Reshaping a nanobody's interface with a GNAT acetyltransferase

The starting design is a nanobody that lays its CDR3 loop along a strand of its target, a GNAT-family acetyltransferase from Oscillospiraceae.

Target: MIREITTADREVFLQLLDEFYHSPAVLHPVPRTYFERTFQEVTSGSPYARAYLLECGGAPAGYAQLSFTYSTEAGGRVIWVEELYVRPQYQGRGLGGAFFRFLEETYAGQAARIRLEVEPDNDGARRLYGRVGFEELPYMQMCRDFPAE

Starting nanobody: QVQLVESGGGMVQPGGSLRLSCAASGFIFKIKGMSWVRRAPGKGPEWVSTIRLDNGDTSYADSVKGRFTISRDNAKNTLYLQMNSLKPEDTALYYCTAVTHYSKLAFYPDDLYWGQGTQVTVSS

In silico complex, binder last:
């Protein structure tokens, strides 16, 4: 049901990224070369990023992407759930919940914290994450981009 | 909740035009973005066009740029896709999608809303 992607999954993984990054859920589309960079990163044994395929009945139902950081505040390794996408026809089958249980089981004793992002006024998602065990961290995120090449 | 219903599909000859509509109902004042996605026979979903309702920005897939125009009638809460210079490769089931919140975690039905689709067939 949940397995780490391999080089054999290139076409399905890129298709899932393309579906999600062109949906209205994301802030803006990105060049296809970014999907290809991500595929190379997550299939090369990266210490920074890992990707999973979510399957339902042997069919590709979605994907997840993690990143890894270290936090003195958390006292160890931190897992970021960067992306989690379930295709509409597979939603409502508990795949999201199954992925969070998979993370807890897989990284027990290895990580100190799991983090995710949610818009502050998304009350429904915040309640969902609260039921799964997440609490709010009261920091605002800010960014400054390096120029693209 | 948001409900989306597409219409305006049909059969048309190459070079012809169609206008698709997507009527939105429910908590429509919360919608931040809408897209058209199409699925051709035997193929996976292909993004067509997006409109951001918070700033009005539009974007298009290269395959439709210059031929298709996405727009919205705020008074009717209806999304449109004007399709001109249609080609046989534009034959597909066209879906309307919408979100009320931006998120990189989309795994529940309320994260990304979809309509049922409307069929467009372009043939001689």
């Amino acid at each position: 049901m949940i397995r780490e992607i391999t080089t054999a999954d290139r076409e399905v993984f890129l298709q899932l990224l393309d579906e999600f990054y062109h949906s209205p859920a994301v802030l803006h589309p990105v060049p296809r070369t970014y999907f290809e960079r991500t595929f190379q990163e997550v299939t090369s044994g990266s210490p920074y990023a890992r990707a999973y395929l979510l399957e339902c009945g042997g069919a590709p139902a979605g994907y997840a992407q993690l990143s890894f950081t270290y936090s003195t505040e958390a006292g160890g390794r931190v897992i970021w759930v960067e992306e989690l996408y379930v295709r509409p026809q597979y939603q409502g089958r508990g795949l999201g919940g199954a992925f969070f249980r998979f993370l807890e089981e897989t990284y027990a004793g290895q990580a100190a914290r799991i983090r995710l992002e949610v818009e502050p006024d998304n009350d429904g998602a915040r309640r969902l994450y609260g039921r799964v065990g997440f609490e709010e961290l009261p920091y605002m995120q800010m960014c400054r981009d390096f120029p693209a090449e | 909740q948001v409900q989306l219903v597409e219409s305006g599909g049909g059969m048309v000859q190459p070079g012809g035009s169609l206008r698709l509509s997507c009527a939105a109902s429910g908590f429509i004042f919360k919608i931040k973005g809408m897209s058209w996605v199409r699925r051709a026979p035997g193929k996976g979903p292909e993004w067509v066009s997006t409109i951001r309702l918070d700033n009005g920005d539009t974007s298009y897939a290269d395959s439709v740029k210059g031929r298709f125009t996405i727009s919205r009638d705020n008074a009717k809460n209806t999304l449109y896709l004007q399709m001109n210079s249609l080609k046989p490769e534009d034959t597909a089931l066209y879906y309307c999608t919408a979100v009320t919140h931006y998120s990189k975690l989309a795994f529940y039905p309320d994260d990304l809303y979809w309509g049922q689709g409307t069929q467009v067939t372009v043939s001689s």

Numbering is sequential along each chain, not by an antibody scheme. Nanobody K104 and A106 form backbone hydrogen bonds with the strand carrying target L84 and V86, while several nanobody side chains surround target P24. Every structure and every effect on binding here is predicted, not measured. Changes are always made to the nanobody, starting from the best version so far, called the working design.

Trial 1 makes V99A/H101Y/A106L, where V99 touches target P24 and A25, H101 touches target D121 and N122, and A106 touches target F20. The calculation favors the set, which becomes the working design. Y101 reaches target E119 and hydrogen-bonds to the D121 backbone, while L106 adds target A25. Fuller packing probably helps, though no single change can be credited.

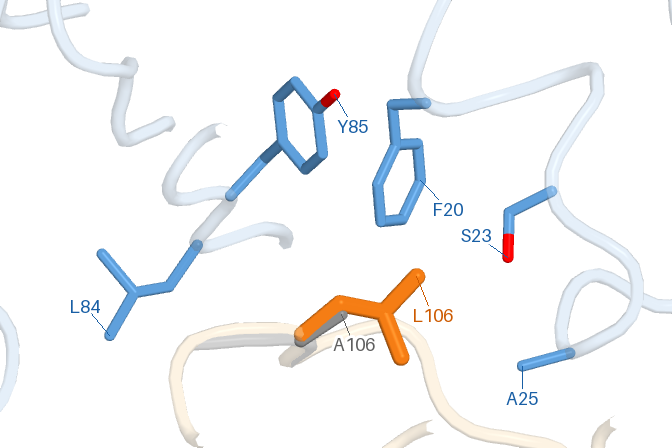
A106L beside target F20 and A25, with the old side chain gray, the new one orange and target residues blue. Throughout, dashed lines are the polar contacts of just the one model drawn; the discussion ignores those that don't recur across predictions.

Trial 2, A99V/Y101H/L112F, reverses two of those changes and enlarges L112, which rests on target P24. It is disfavored. F112 adds target P88, but H101 lacks tyrosine's bond to the target D121 backbone, a loss that may outweigh the gain.

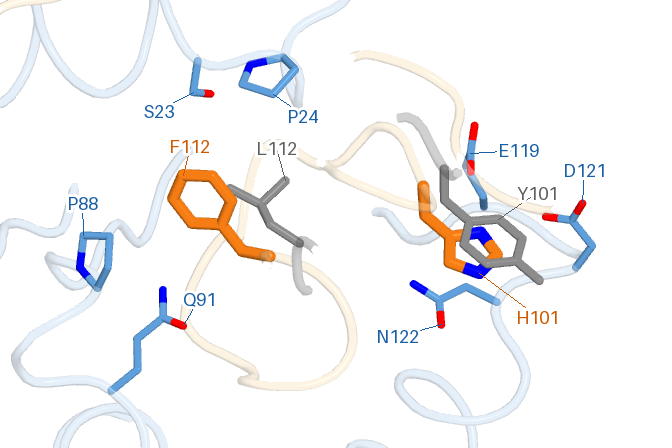
Y101H and L112F with target P24, P88, E119 and D121.

In trial 3, Y102L/F107W/Y108G replaces three aromatics. Y102 touches target L27 and E119, F107 sits among target L84, V86, G96, F100, L128 and Y129, and Y108 leans on target L128. The result is about level, so the working design stays. L102 keeps its partners, W107 adds a hydrogen bond to target Y129, and G108 gives up L128. Gains and losses may cancel.

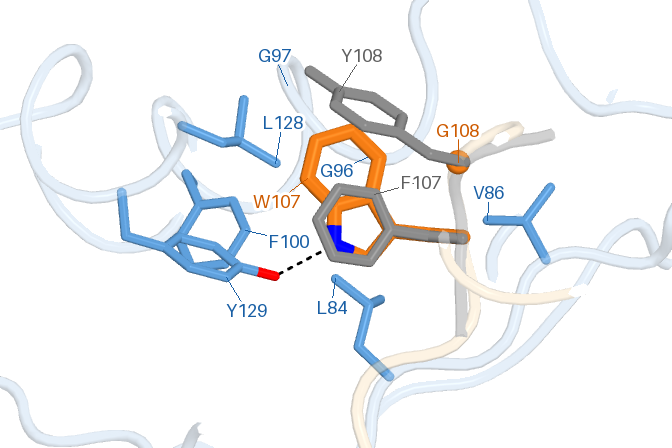
F107W and Y108G with target L84, L128 and Y129.

Trial 4, Y102P, replaces a residue whose backbone hydrogen-bonds to target E119. The calculation disfavors it. Proline still touches target L27 and E119, but it has no amide hydrogen to donate, and the missing bond is the likely cost.

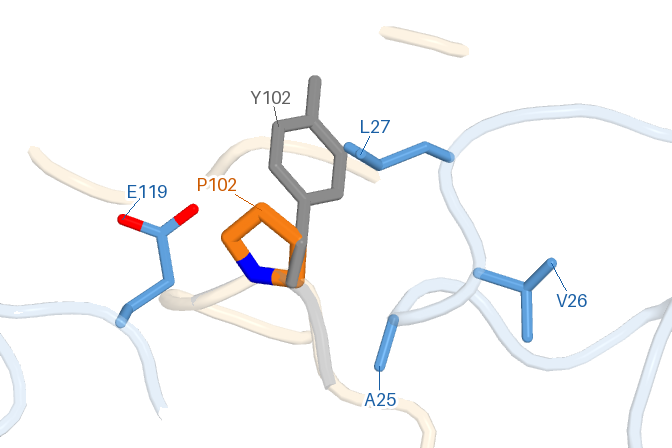
Y102P beside target L27 and E119.

G33M, in trial 5, alters a CDR1 glycine that only grazes target P24. This is disfavored. Methionine packs against P24, but nanobody S35 loses that contact, and nanobody T50 and R52 lose bonds to the target backbone, although R52 finds another. The bulk may displace its neighbors.

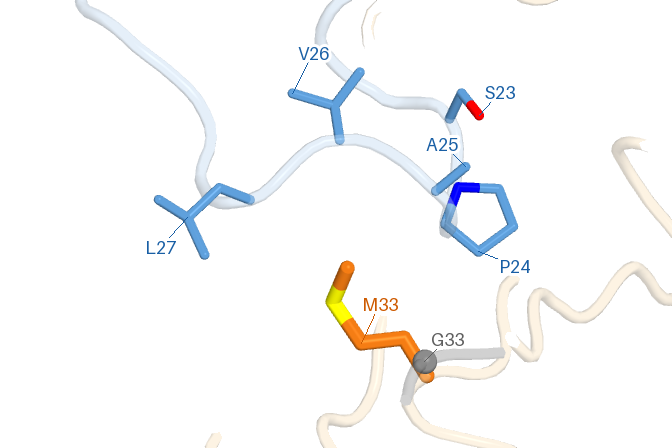
G33M beside the target loop from S23 to L27.

Trial 6 tries K104R, where lysine touches target F20 and forms salt bridges with target E82 and E117. The calculation shows no real preference, and lysine stays. Arginine keeps these contacts and adds target E83, suggesting that either positive side chain suits this acidic patch.

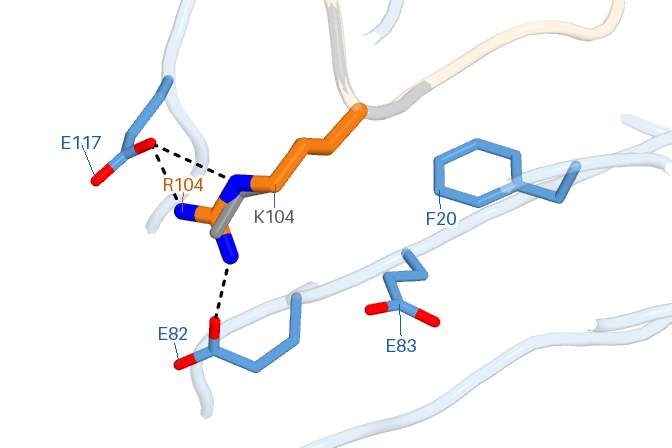
K104R among target F20, E82, E83 and E117.

Trial 7 combines Y101H/L106A/L112F, at residues touching target D121, the F20 and A25 pair, and P24, respectively. The combination is disfavored. H101 loses the D121 backbone bond and A106 falls short of A25. F112 reaches target F20, S23 and A25, apparently without compensating.

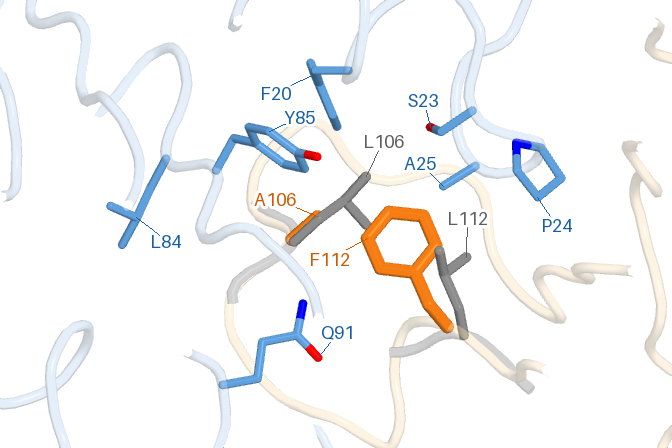
L106A and L112F with target F20, S23 and A25.

Trial 8 makes Y102D, replacing the ring that lies against target L27 and E119. The calculation strongly disfavors it. The backbone bond survives, but the packing disappears and a negative charge sits near E119. Repulsion and lost packing probably both matter, and nanobody R52 also loses its hold on target P24 and V26.

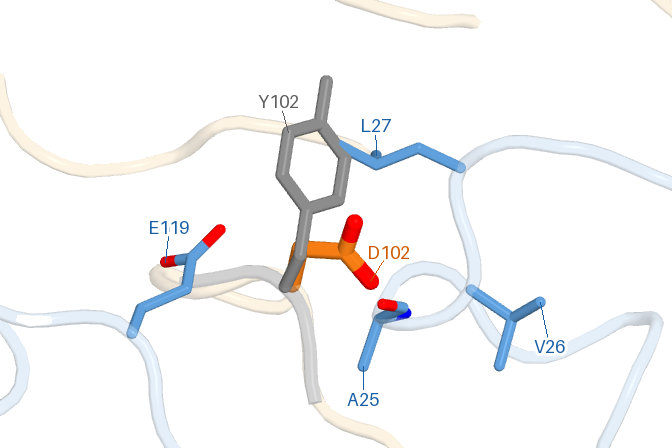
Y102D beside target L27 and E119.

Y102F, in trial 9, removes just the hydroxyl from that same ring. The outcome is essentially unchanged, and tyrosine is retained. Phenylalanine keeps the packing and backbone bond and adds target V26, so the hydroxyl appears dispensable.

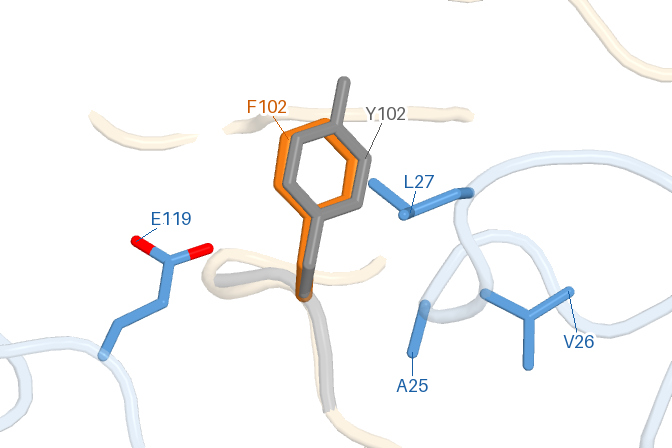
Y102F beside target V26, L27 and E119.

Trial 10 makes Y108R, where tyrosine rests on target L128. The change is favored and joins the working design. Arginine lies against both A125 and L128 of the target helix, and nanobody K32 regains a salt bridge with target E119. The long side chain may fit the helix better; it forms no salt bridge of its own.

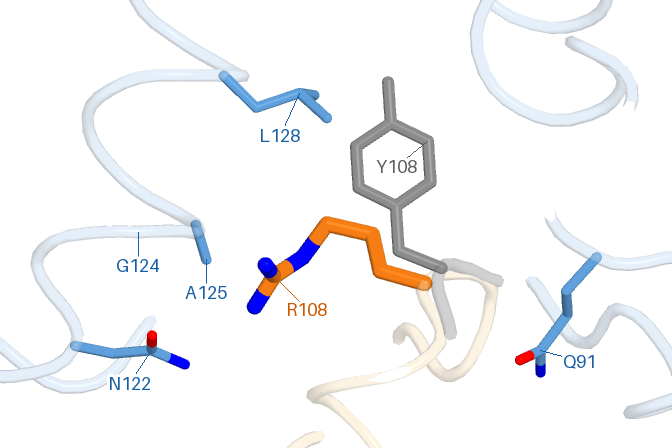
Y108R beside target A125 and L128.

In trial 11, Y101Q/Y102V/F107L replaces the rings at target D121, at target L27 and in the pocket beside target L84. The calculation disfavors the set. Q101 hydrogen-bonds to D121 and V102 keeps its partners, but L107 no longer reaches target G96, L128 or Y129. An underfilled pocket is a plausible contributor.

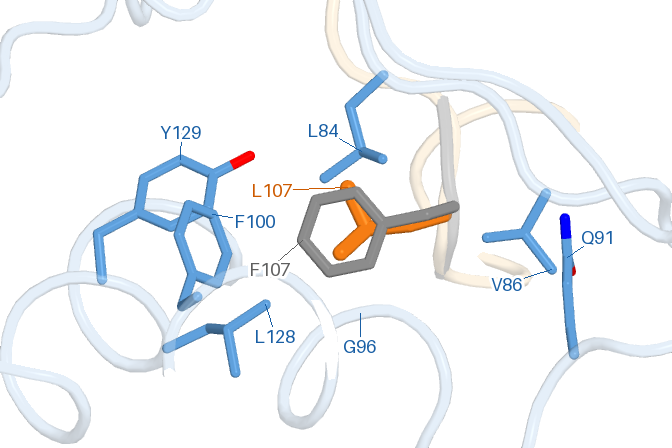
F107L among target L84, V86, G96, L128 and Y129.

Trial 12 applies A99V/K104R/L105N. A99 touches target P24 and A25, K104 meets the acidic patch, and L105 packs against target V81, E83, L84, L116 and Y129. The result is disfavored. N105 hydrogen-bonds to L84 and Y129 but sheds most of that packing, while R104 trades lysine's salt bridges for one with E83. A polar group may be costly in leucine's largely nonpolar site.

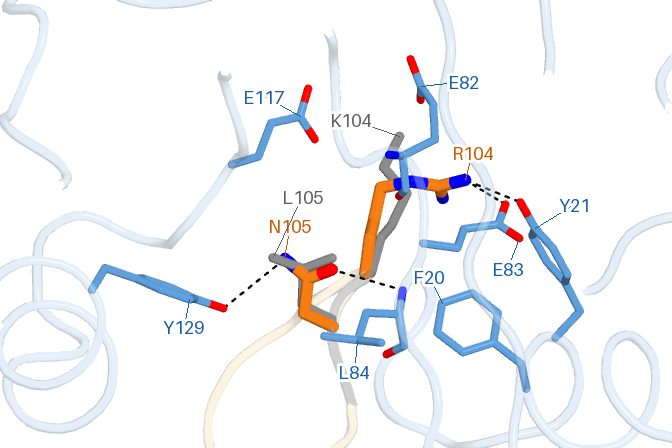
L105N and K104R with target E82, E83, L84 and Y129.

G33A/T97S/L106F, in trial 13, changes two residues near target P24 and the leucine against target F20 and A25. The calculation disfavors it. A33 and S97 both touch P24, and F106 adds target S23, V26 and Y85, while nanobody L105 loses target Y129. The contacts offer no clear explanation.

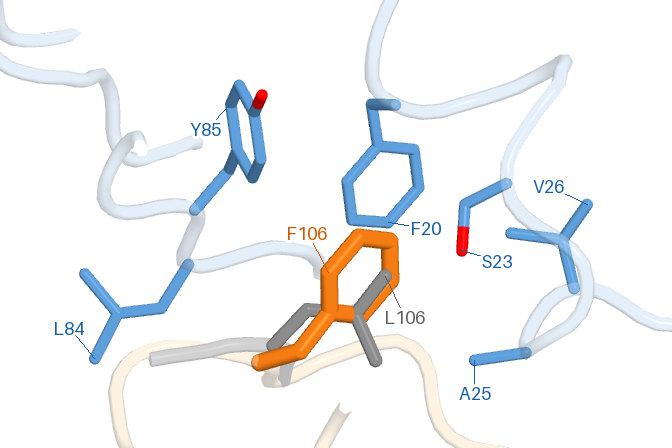
L106F among target F20, S23, A25, V26 and Y85.

Trial 14 makes Y102F/L106N/L112I, where Y102 touches target L27, L106 spans target F20 and A25, and L112 meets target S23 and P24. It is disfavored. N106 loses A25, and I112 shifts from S23 to A25. Since Y102F alone was neutral earlier, the cost probably lies with these two changes.

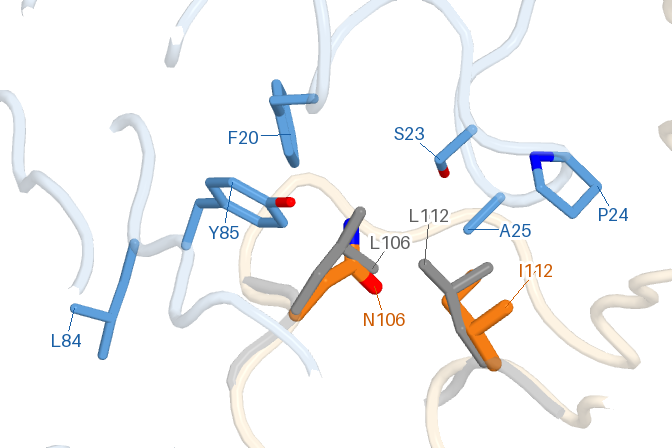
L106N and L112I with target F20, S23, P24 and A25.

Trial 15, Y101H/L106A/R108Y, restores starting residues at positions now touching target D121, A25 and A125, respectively. It is strongly disfavored by the calculation. The D121 backbone bond goes, as does these residues' packing on target E119, A25 and A125, suggesting that the contacts matter collectively.

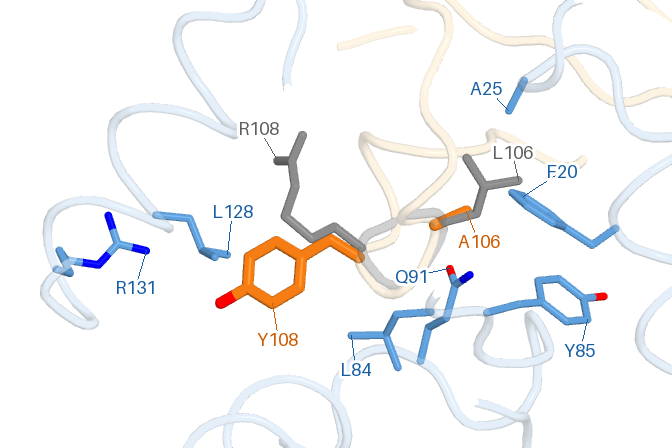
L106A and R108Y with target F20, A25 and L128.

In trial 16, Y101T/S103F/K104R alters the tyrosine at target D121, a serine whose backbone bonds to target A25, and the lysine at the acidic patch. The calculation disfavors this. T101 hydrogen-bonds to target N122 but leaves D121, F103 packs against A25 and N122, and R104 keeps the salt bridges. With K104R neutral on its own earlier, lost reach at 101 or bulk at 103 is the likelier cause.

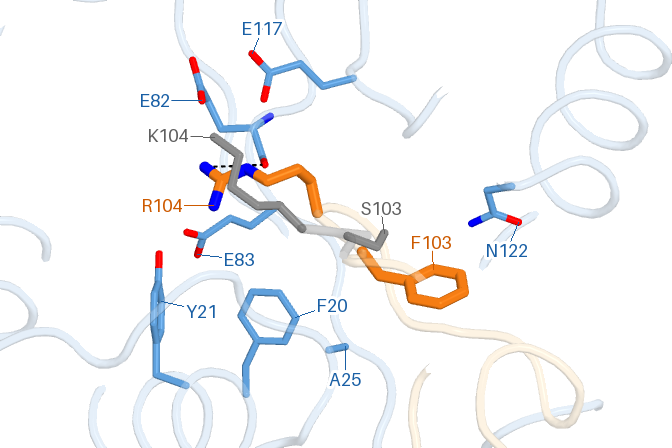
K104R and S103F with target A25, E82, E117 and N122.

Trial 17 makes A98S, at a residue that hardly meets target P24. The calculation is indifferent, and alanine stays. Serine is equally peripheral, which probably explains the result.

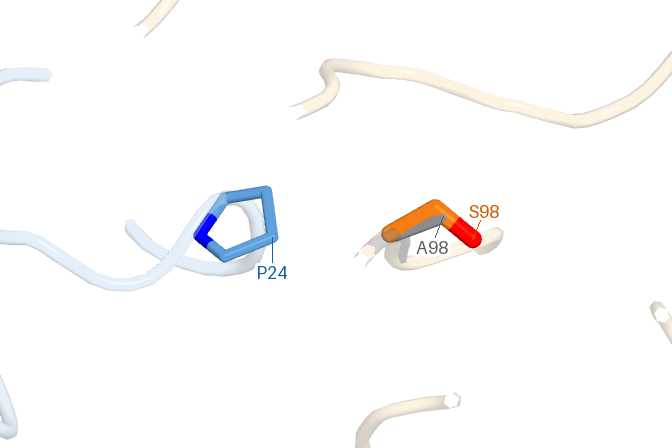
A98S near target P24.

Trial 18 combines S35Y/Y101N/F107V, at residues touching target P24, target D121 and the pocket beside target L84. The set is strongly disfavored. Y35 hydrogen-bonds to the backbone of target S23, and N101 to target E119 and D121, but V107 loses target L128 and Y129. The new bonds seemingly cannot replace the lost aromatic packing, though bulk at 35 may also cost something.

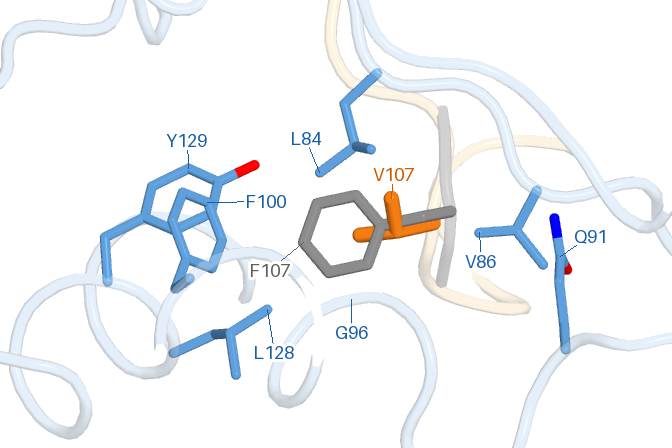
F107V among target L84, V86, L128 and Y129.

The best design overall is the one from trial 10, carrying V99A/H101Y/A106L/Y108R. The calculation strongly favors it over the start and predicts its interface with confidence.

Final nanobody: QVQLVESGGGMVQPGGSLRLSCAASGFIFKIKGMSWVRRAPGKGPEWVSTIRLDNGDTSYADSVKGRFTISRDNAKNTLYLQMNSLKPEDTALYYCTAATYYSKLLFRPDDLYWGQGTQVTVSS

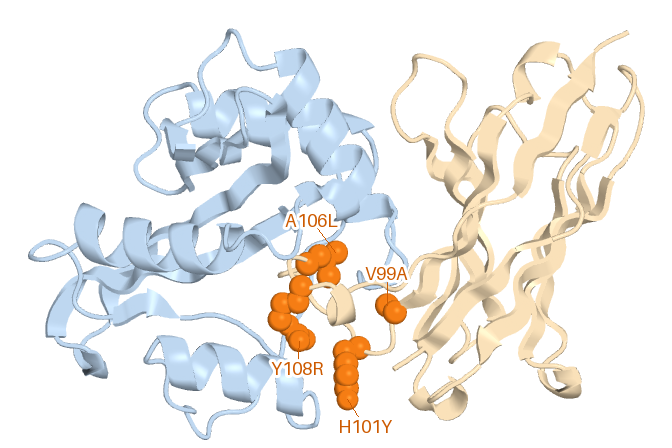
The final complex, with the target pale blue, the nanobody pale orange and side chains that differ from the start as orange spheres.

Against this target, the predictions favor an interface carried by nanobody positions 101 to 108, with backbone bonds to target A25, L84, V86 and E119. Position 102 suits a hydrophobic side chain on a backbone that can donate a hydrogen bond, 104 takes either lysine or arginine against target E82 and E117, and 108 prefers arginine to tyrosine along the target helix. Grouped changes point, less certainly, to tyrosine at 101, leucines at 105 and 106, and a large aromatic at 107 that reaches target L128 and Y129.

The predictions disfavor proline at 102, aspartate there even more, and methionine at 33. They also lean against shrinking 101 or 107 and making 105 or 106 polar. Extra contacts alone do not ensure better predicted binding, especially when they come at the expense of existing packing.